# Substitutions in a minibinder against a carboxymuconolactone decarboxylase-like protein

The target was a bacterial carboxymuconolactone decarboxylase-like domain-containing protein.

Target sequence: MKYILKPLQEPFSELASAIFAKYPKGKDGYIIQLFRVFANSDRFLKGKGVVGLLDKESPLSIREREIVILRVTANLNCEYEWGVHVSAFSKAAELDDKQIAATRLSAPVVDCWTKRDQLLLKSVDDLCSNAQIQLPHYDTFQNTWNLEQQLEIFALCGNYHTVSFIANTTRLDPEDTSAKFPSN

Starting binder sequence: DDDDDVDLSKKSDKEIVEVMQDVADIAEAEGDDGVTLESLAHMRVGFPAEFNRFVKRKLARRR

Predicted starting complex, target first:
Amino acid sequence: MKYILKPLQEPFSELASAIFAKYPKGKDGYIIQLFRVFANSDRFLKGKGVVGLLDKESPLSIREREIVILRVTANLNCEYEWGVHVSAFSKAAELDDKQIAATRLSAPVVDCWTKRDQLLLKSVDDLCSNAQIQLPHYDTFQNTWNLEQQLEIFALCGNYHTVSFIANTTRLDPEDTSAKFPSN
Amino acid sequence: DDDDDVDLSKKSDKEIVEVMQDVADIAEAEGDDGVTLESLAHMRVGFPAEFNRFVKRKLARRR
């Protein structure tokens, strides 16, 4: 067990210190756990290991992006990242509490979703489970999202699998102020 | 400190996300690849007061 991946503590490398100097920091200079895990690789910390798909030029609405992200992280049991996205984006995405809780349900089809949202959730579930959107709803998916949007959905699924692998494997607890999975 | 005082407490959640996107765009143009919408989201959730000061400073430097 010579190489244990975990959130680093100070002192950071010269590069990580320079990058973190530009971040907003918590009390006493606190840097959140996920980025302290990334700091184990200068290349990864520079943002080249995770594709930035949340910018203004995304072909998806904030609502669509957050539905994908919340469902992927919920499917992978990644409370760390699910919680951050609920807290940071769910209101801007116009997701209500019932819809947020529903992203943790095993079946994506519930009465709190539009038909378009239900199709997106089902498509994400197929991608997570089978690496392939299944017929017959793949035909409806192709009629609903254009080619650029389809690629973005696939890339978001991939990106948040990667984030979930890292957060889960390193056993990150949710940040104190992040939303938590609903209780059973 | 700049005279351009961005008061995030008066902004809707959508407006705050737009501000975060602007800050991420500025950071990308400056070569600060680690300051992204994702990293800003984590900081906003964990440290809202520090996040607000960071956003204010970044936007003031952009003009």

All structures and binding effects here were computed rather than measured, so they may be mistaken.

## V45I

Val45, in the binder's second helix, lay against the target's Ser87, Ala88, Thr177 and Ser178, and its backbone hydrogen-bonded to Thr177. After V45I, predicted affinity held, and the starting design remained the template, meaning the best design so far.

Isoleucine kept the packing except at target Ser178, but lost the hydrogen bond. The site seemed to have room for an extra carbon without rewarding it.

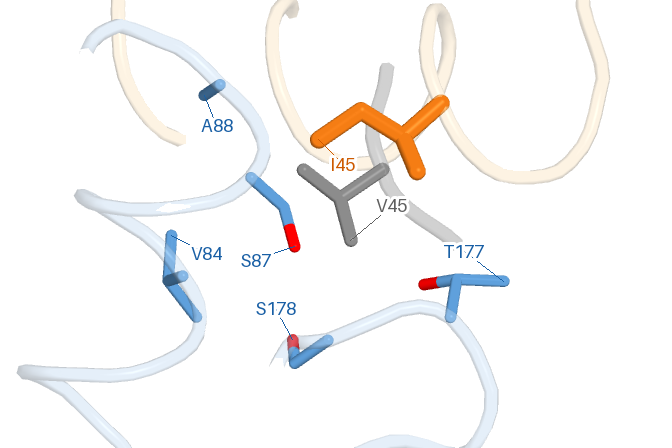
V45I, with the old side chain in gray, the new one in orange, and target residues including Ser87, Ala88 and Thr177 in blue. Throughout, dashed lines are the polar contacts of just the one model drawn; the description keeps to bonds found in a majority of the models.

## H42Y

Binder His42, also in helix 2, touched the target's Ile32, Leu34, Phe35, Tyr80 and Val84 and hydrogen-bonded to its Glu81. Benchmarked against the template, the H42Y mutant ranked about equally for predicted binding and was not kept.

Tyrosine retained only target Ile32. The contacts did not explain why losing the rest cost so little.

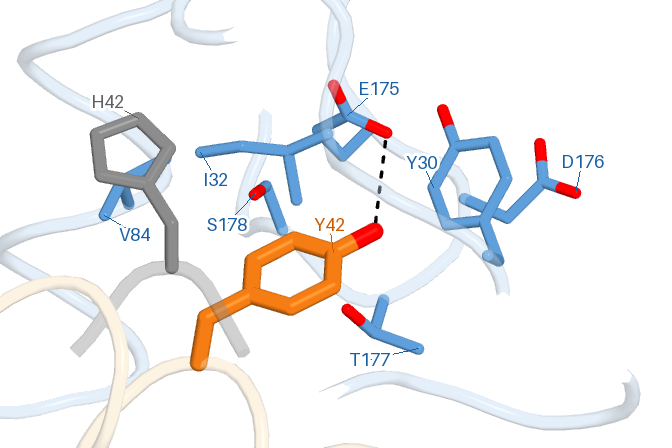
H42Y near target Tyr30, Ile32, Val84 and Thr177.

## E18I/D22F/H42F/F47L

In the binder's first helix, Glu18 grazed target Lys56 and Asp22 formed a salt bridge with it. Binder His42 had the contacts just described, while Phe47, in the following loop, met target Lys25, Gly26, Tyr30 and Ile32. With all four replaced, the binder was predicted to bind less tightly, so the template stood.

The mutant could not be placed reliably on the target. Removing two acids near a lysine may have hurt, but no substitution could be singled out.

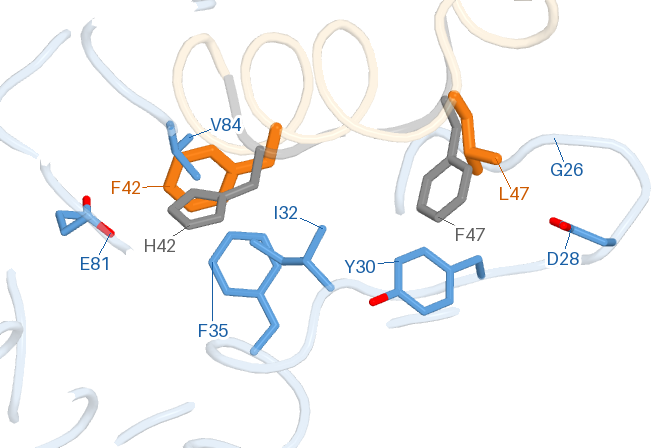
H42F and F47L among target Tyr30, Ile32, Phe35 and Glu81.

## V17I/D22N/E38Y/M43E

In binder helix 1, Val17 touched target Ile62 and Phe89, and Asp22 paired with target Lys56. In helix 2, Glu38 hydrogen-bonded to target His85 and Tyr160, and Met43 rested on target Tyr23 and Pro24. As a result of these substitutions, predicted affinity fell sharply, and the mutant was dropped.

No dependable model of the complex emerged. Plausible causes included a bulky ring at a polar site and a charge where methionine had covered a hydrophobic surface.

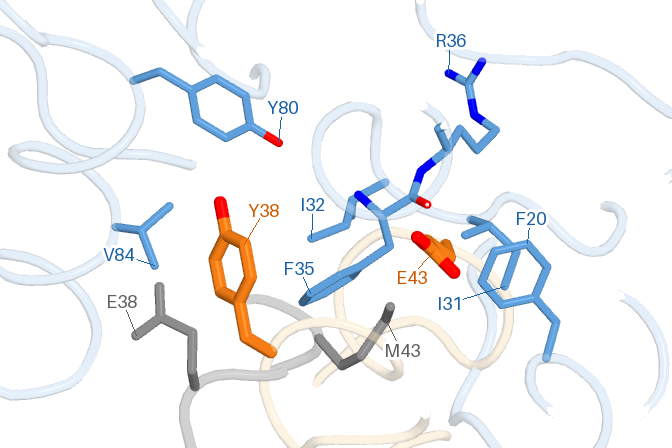
E38Y and M43E laid onto the template's pose, near target Phe20, Ile32, Phe35 and Tyr80.

## F54A

Phe54, in the binder's third helix, sat against target Tyr23 and Pro24. Compared with the template, the F54A mutant ranked lower for predicted binding and was set aside.

Its binding geometry was uncertain. Aromatic rings pair well with tyrosine and proline, and alanine was probably too short to cover this target loop.

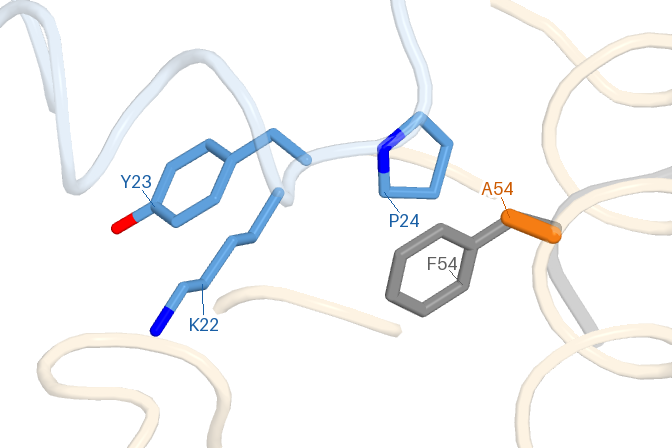
F54A beside target Lys22, Tyr23 and Pro24.

## E18P

Binder Glu18, within helix 1, made only glancing contact with target Lys56. With E18P, the binder appeared in the prediction to bind less tightly, and glutamate stayed.

The new contacts could not be assigned. Proline lacks the amide hydrogen needed for helical hydrogen bonding, so a disturbed helix seemed a likelier cause than the loss of so slight a contact.

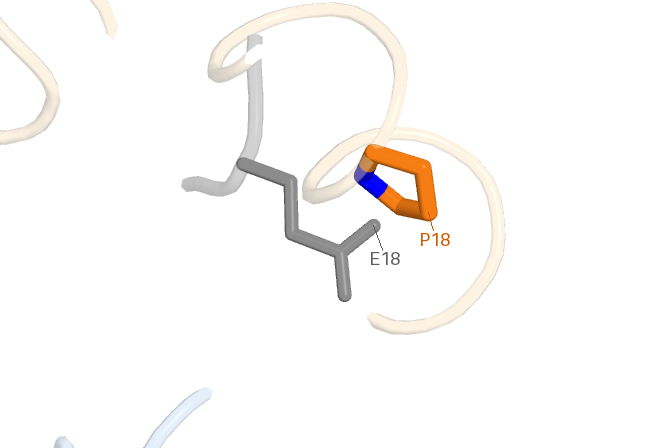
E18P, with no target residue near enough to be drawn.

## V17S

Binder Val17 faced target Ile62 and Phe89 from helix 1. As a result of V17S, computed affinity decreased, and valine was retained.

The prediction gave no trustworthy placement. A small hydroxyl side chain would cover these nonpolar residues poorly, and their side chains could offer it no hydrogen bond in return.

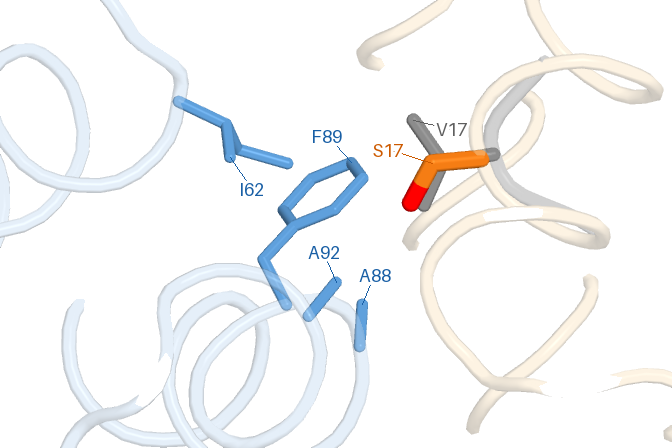
V17S facing target Ile62, Ala88, Phe89 and Ala92.

## Q21Y

Gln21, a turn further along binder helix 1, hydrogen-bonded to the backbone of target Leu54 and touched target Lys56. Benchmarked against the template, the Q21Y mutant ranked higher for predicted binding and became the new template.

Tyrosine lay along target Asp55 and Lys56 and hydrogen-bonded to target Arg65. A broad ring with a polar tip probably suited this charged patch by supplying both packing and reach. The gain came even though binder Asp22 lost its salt bridge and binder Glu38 lost its bond to target His85.

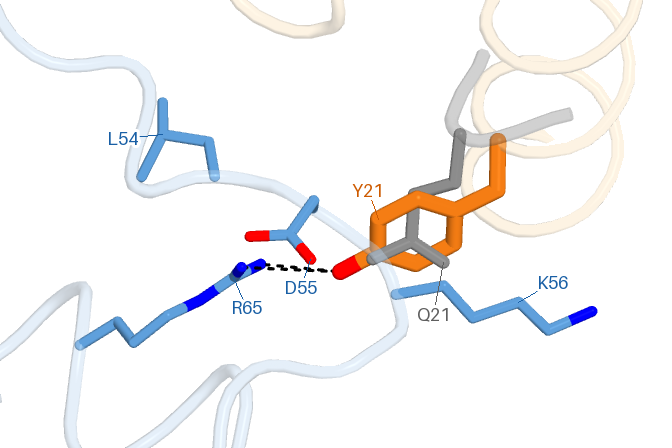
Q21Y with target Leu54, Asp55, Lys56 and Arg65.

## R44I

Binder Arg44, in helix 2, hydrogen-bonded to the backbone of target Ala88. With R44I, the binder was predicted to bind about as tightly, leaving the template unchanged.

Isoleucine made no consistent target contact, while binder Glu38 regained its bond to target His85. The arginine's bond was apparently either worth little or compensated for.

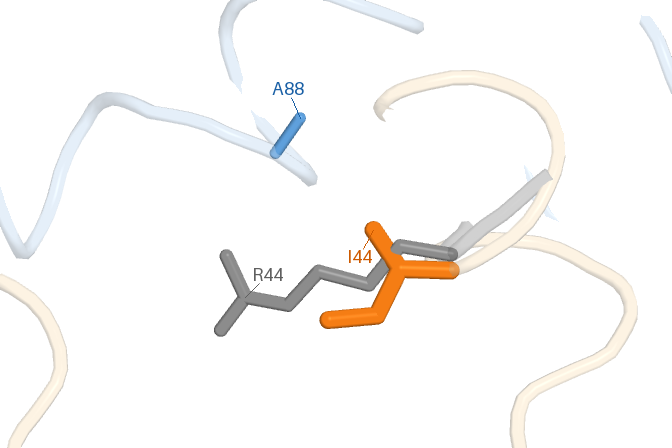
R44I beside target Ala88.

## Y21K/L37F/E38N/A41R

Binder Tyr21 contacted target Asp55, Lys56 and Arg65. In binder helix 2, Leu37 touched target Leu54 and Phe89, Glu38 touched target Leu54 and bonded to Tyr160, and Ala41 abutted target Phe89. These substitutions together lowered predicted affinity greatly, and none was kept.

No reliable complex was obtained. Lysine may have been repelled by the target's Lys56 and Arg65, the larger side chains may have crowded its Phe89, and asparagine may have fallen short of its Tyr160.

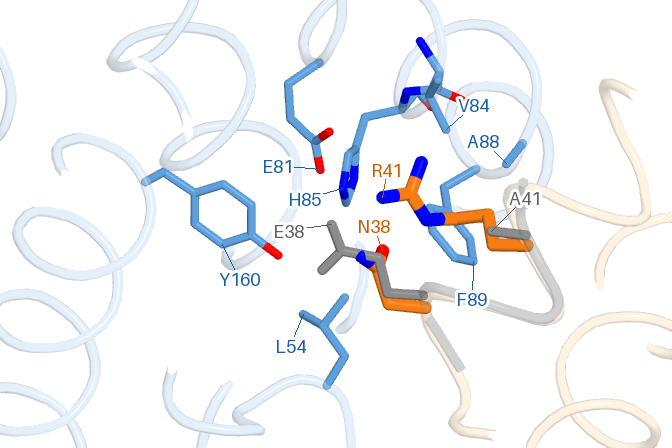
E38N and A41R laid onto the template's pose, near target His85, Phe89 and Tyr160.

## D32T/G34I/L40W/V45S

In the binder loop before helix 2, Asp32 formed a salt bridge with target Lys22, and Gly34 skimmed target Tyr23 and Pro24. Within the helix, Leu40 touched target Pro24, and Val45 contacted target Ser87, Ala88, Thr177 and Ser178. Against the template, this mutant ranked far lower for predicted binding and was discarded.

Its position on the target was unresolved. Added bulk near target Pro24, a stiffer binder loop, or the loss of charge or packing could each have contributed.

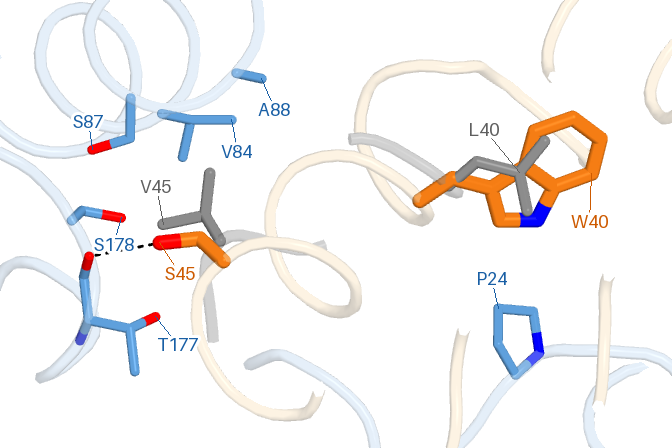
V45S and L40W with target Pro24, Ser87, Ala88 and Thr177.

## M43L

Binder Met43, in helix 2, now lay against target Pro24 and Lys25. With M43L, the binder was predicted to bind more tightly, and this mutant became the template.

Leucine touched the same residues, so its contacts alone did not explain the gain. Being less flexible, it may have settled on the loop at a lower entropic cost. Among the shifts elsewhere, binder Glu38 recovered its bond to target His85, and binder Phe47 reached target Lys27.

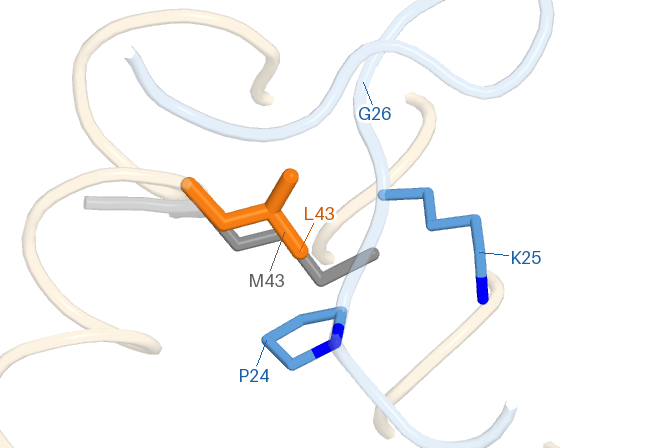
M43L against target Pro24, Lys25 and Gly26.

## M20I/D32E/A41L/L43Y

Binder Met20 in helix 1 and Ala41 in helix 2 both touched target Phe89. Binder Asp32 met target Lys22, and binder Leu43 met target Pro24 and Lys25. As a result of the four substitutions, modelled affinity dropped steeply, and the template was retained.

Binder Ile20 lost steady target contact, while Glu32 stayed on target Lys22. Binder Leu41 added target Ala88, and Tyr43 added target Gly26 and Ile32, bonding to the latter's backbone. The larger residues may have disturbed the seating of helix 2 despite these extra contacts.

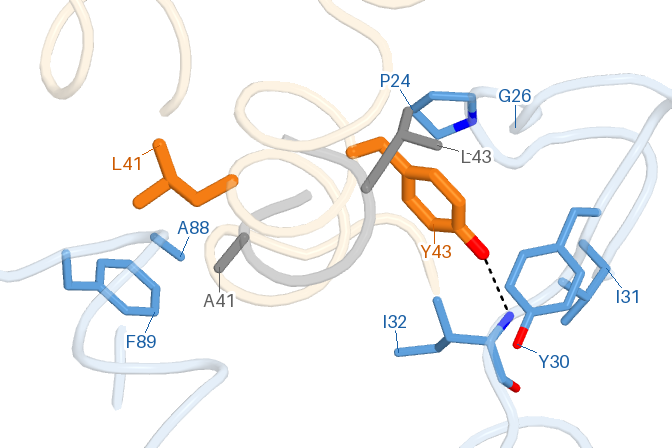
L43Y and A41L with target Pro24, Ile32, Ala88 and Phe89.

## E38N

Binder Glu38, in helix 2, touched target Leu54 and hydrogen-bonded to target His85 and Tyr160, but sat near the like charge of target Glu81. Benchmarked against the template, the E38N mutant ranked far lower for predicted binding and was rejected.

Asparagine only brushed the site and made neither hydrogen bond. Glutamate's reach and bonding apparently outweighed any repulsion. Since Q21Y had improved the prediction while losing the bond to target His85, the one to Tyr160 may have mattered more.

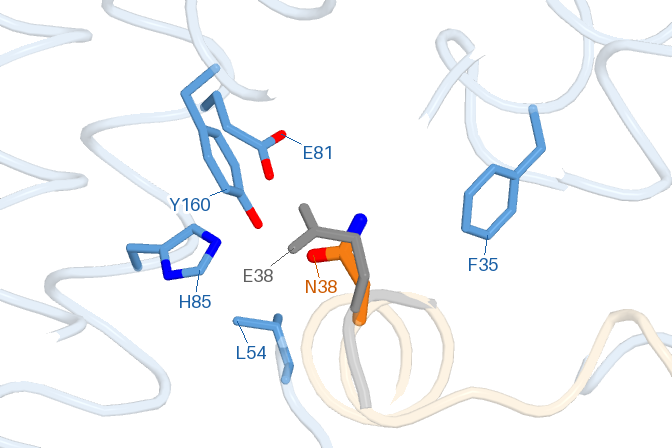
E38N among target Leu54, Glu81, His85 and Tyr160.

## E50Q

Binder Glu50, in helix 3, lay against target Gly26 and Lys27. With E50Q, the binder was expected to bind less tightly, so glutamate remained.

Glutamine kept only target Gly26, and binder Phe54 lost contact with target Tyr23. Since the two side chains are similar in size, attraction to this lysine-rich loop probably mattered, although no salt bridge had been modelled.

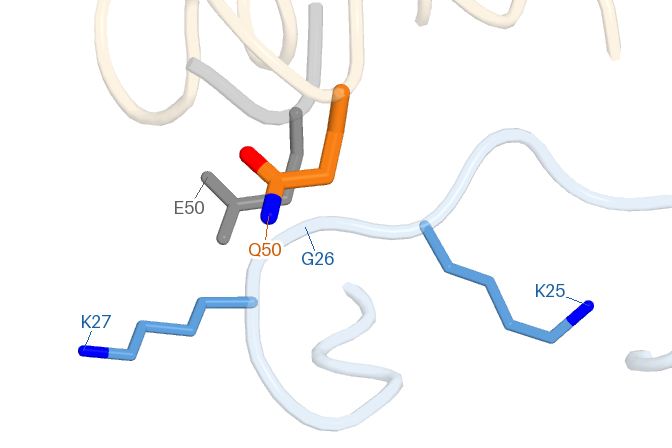
E50Q beside target Lys25, Gly26 and Lys27.

## K11L/D13A/L37V/R44Y

Binder Lys11, in a loop, had no lasting target contact, and Asp13 in helix 1 touched target Lys91. In helix 2, Leu37 met target Leu54 and Phe89, and Arg44 bonded to the backbone of target Ala88. As a result of these substitutions, predicted affinity increased, and all four were kept.

Binder Leu11 still made no consistent contact, Ala13 touched target Lys91 and Ala92, Val37 kept leucine's partners, and Tyr44 rested against target Ala88. A better nonpolar fit along that target helix was a possible reason, but no substitution was tested alone.

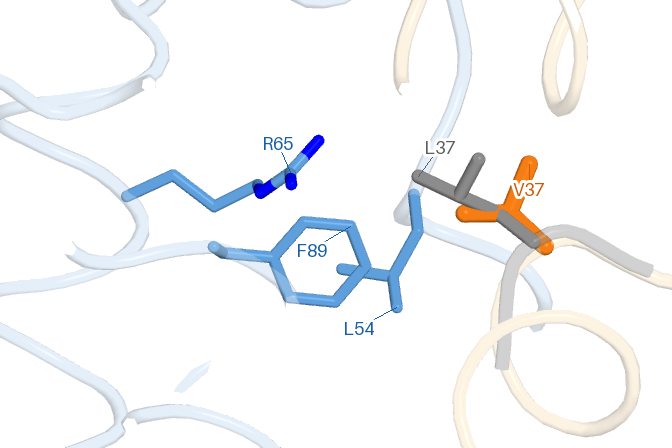
L37V near target Leu54, Arg65 and Phe89.

## K11L/D13A/Q21Y/L37V/M43L/R44Y in combination

The last mutant was the best overall. It ranked far above the starting design for predicted binding, and its interface was modelled with confidence.

Final binder sequence: DDDDDVDLSKLSAKEIVEVMYDVADIAEAEGDDGVTVESLAHLYVGFPAEFNRFVKRKLARRR

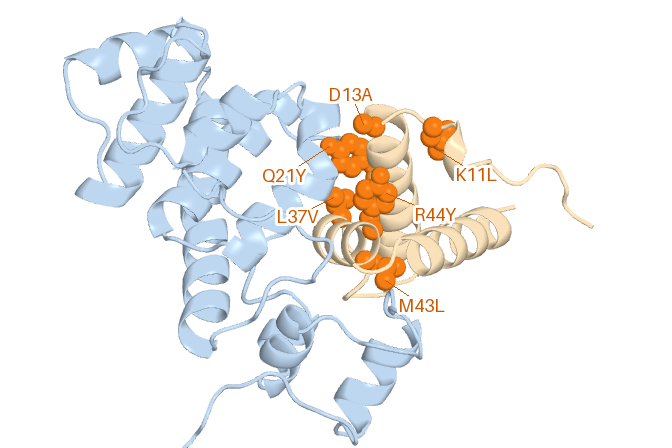
The final complex, with the target in pale blue, the binder in pale orange and the side chains changed from the start as orange spheres.

The predictions favored nonpolar cover around target Phe89, supplied by binder Val17, Met20, Val37 and Ala41. For the target loop from Tyr23 to Lys27, they favored leucine at binder position 43, an acid at 50 and an aromatic ring at 54. The best-supported hydrogen-bonding residues were binder Tyr21, reaching target Arg65, and Glu38, reaching target His85 and Tyr160. Binder positions 42, 44 and 45 also lined the interface, but each tolerated a single substitution.

The predictions argued against serine at binder position 17, proline at 18, asparagine at 38, glutamine at 50 and alanine at 54. Adding bulk at 40, 41 or 43 also looked risky, though that evidence came only from combined substitutions.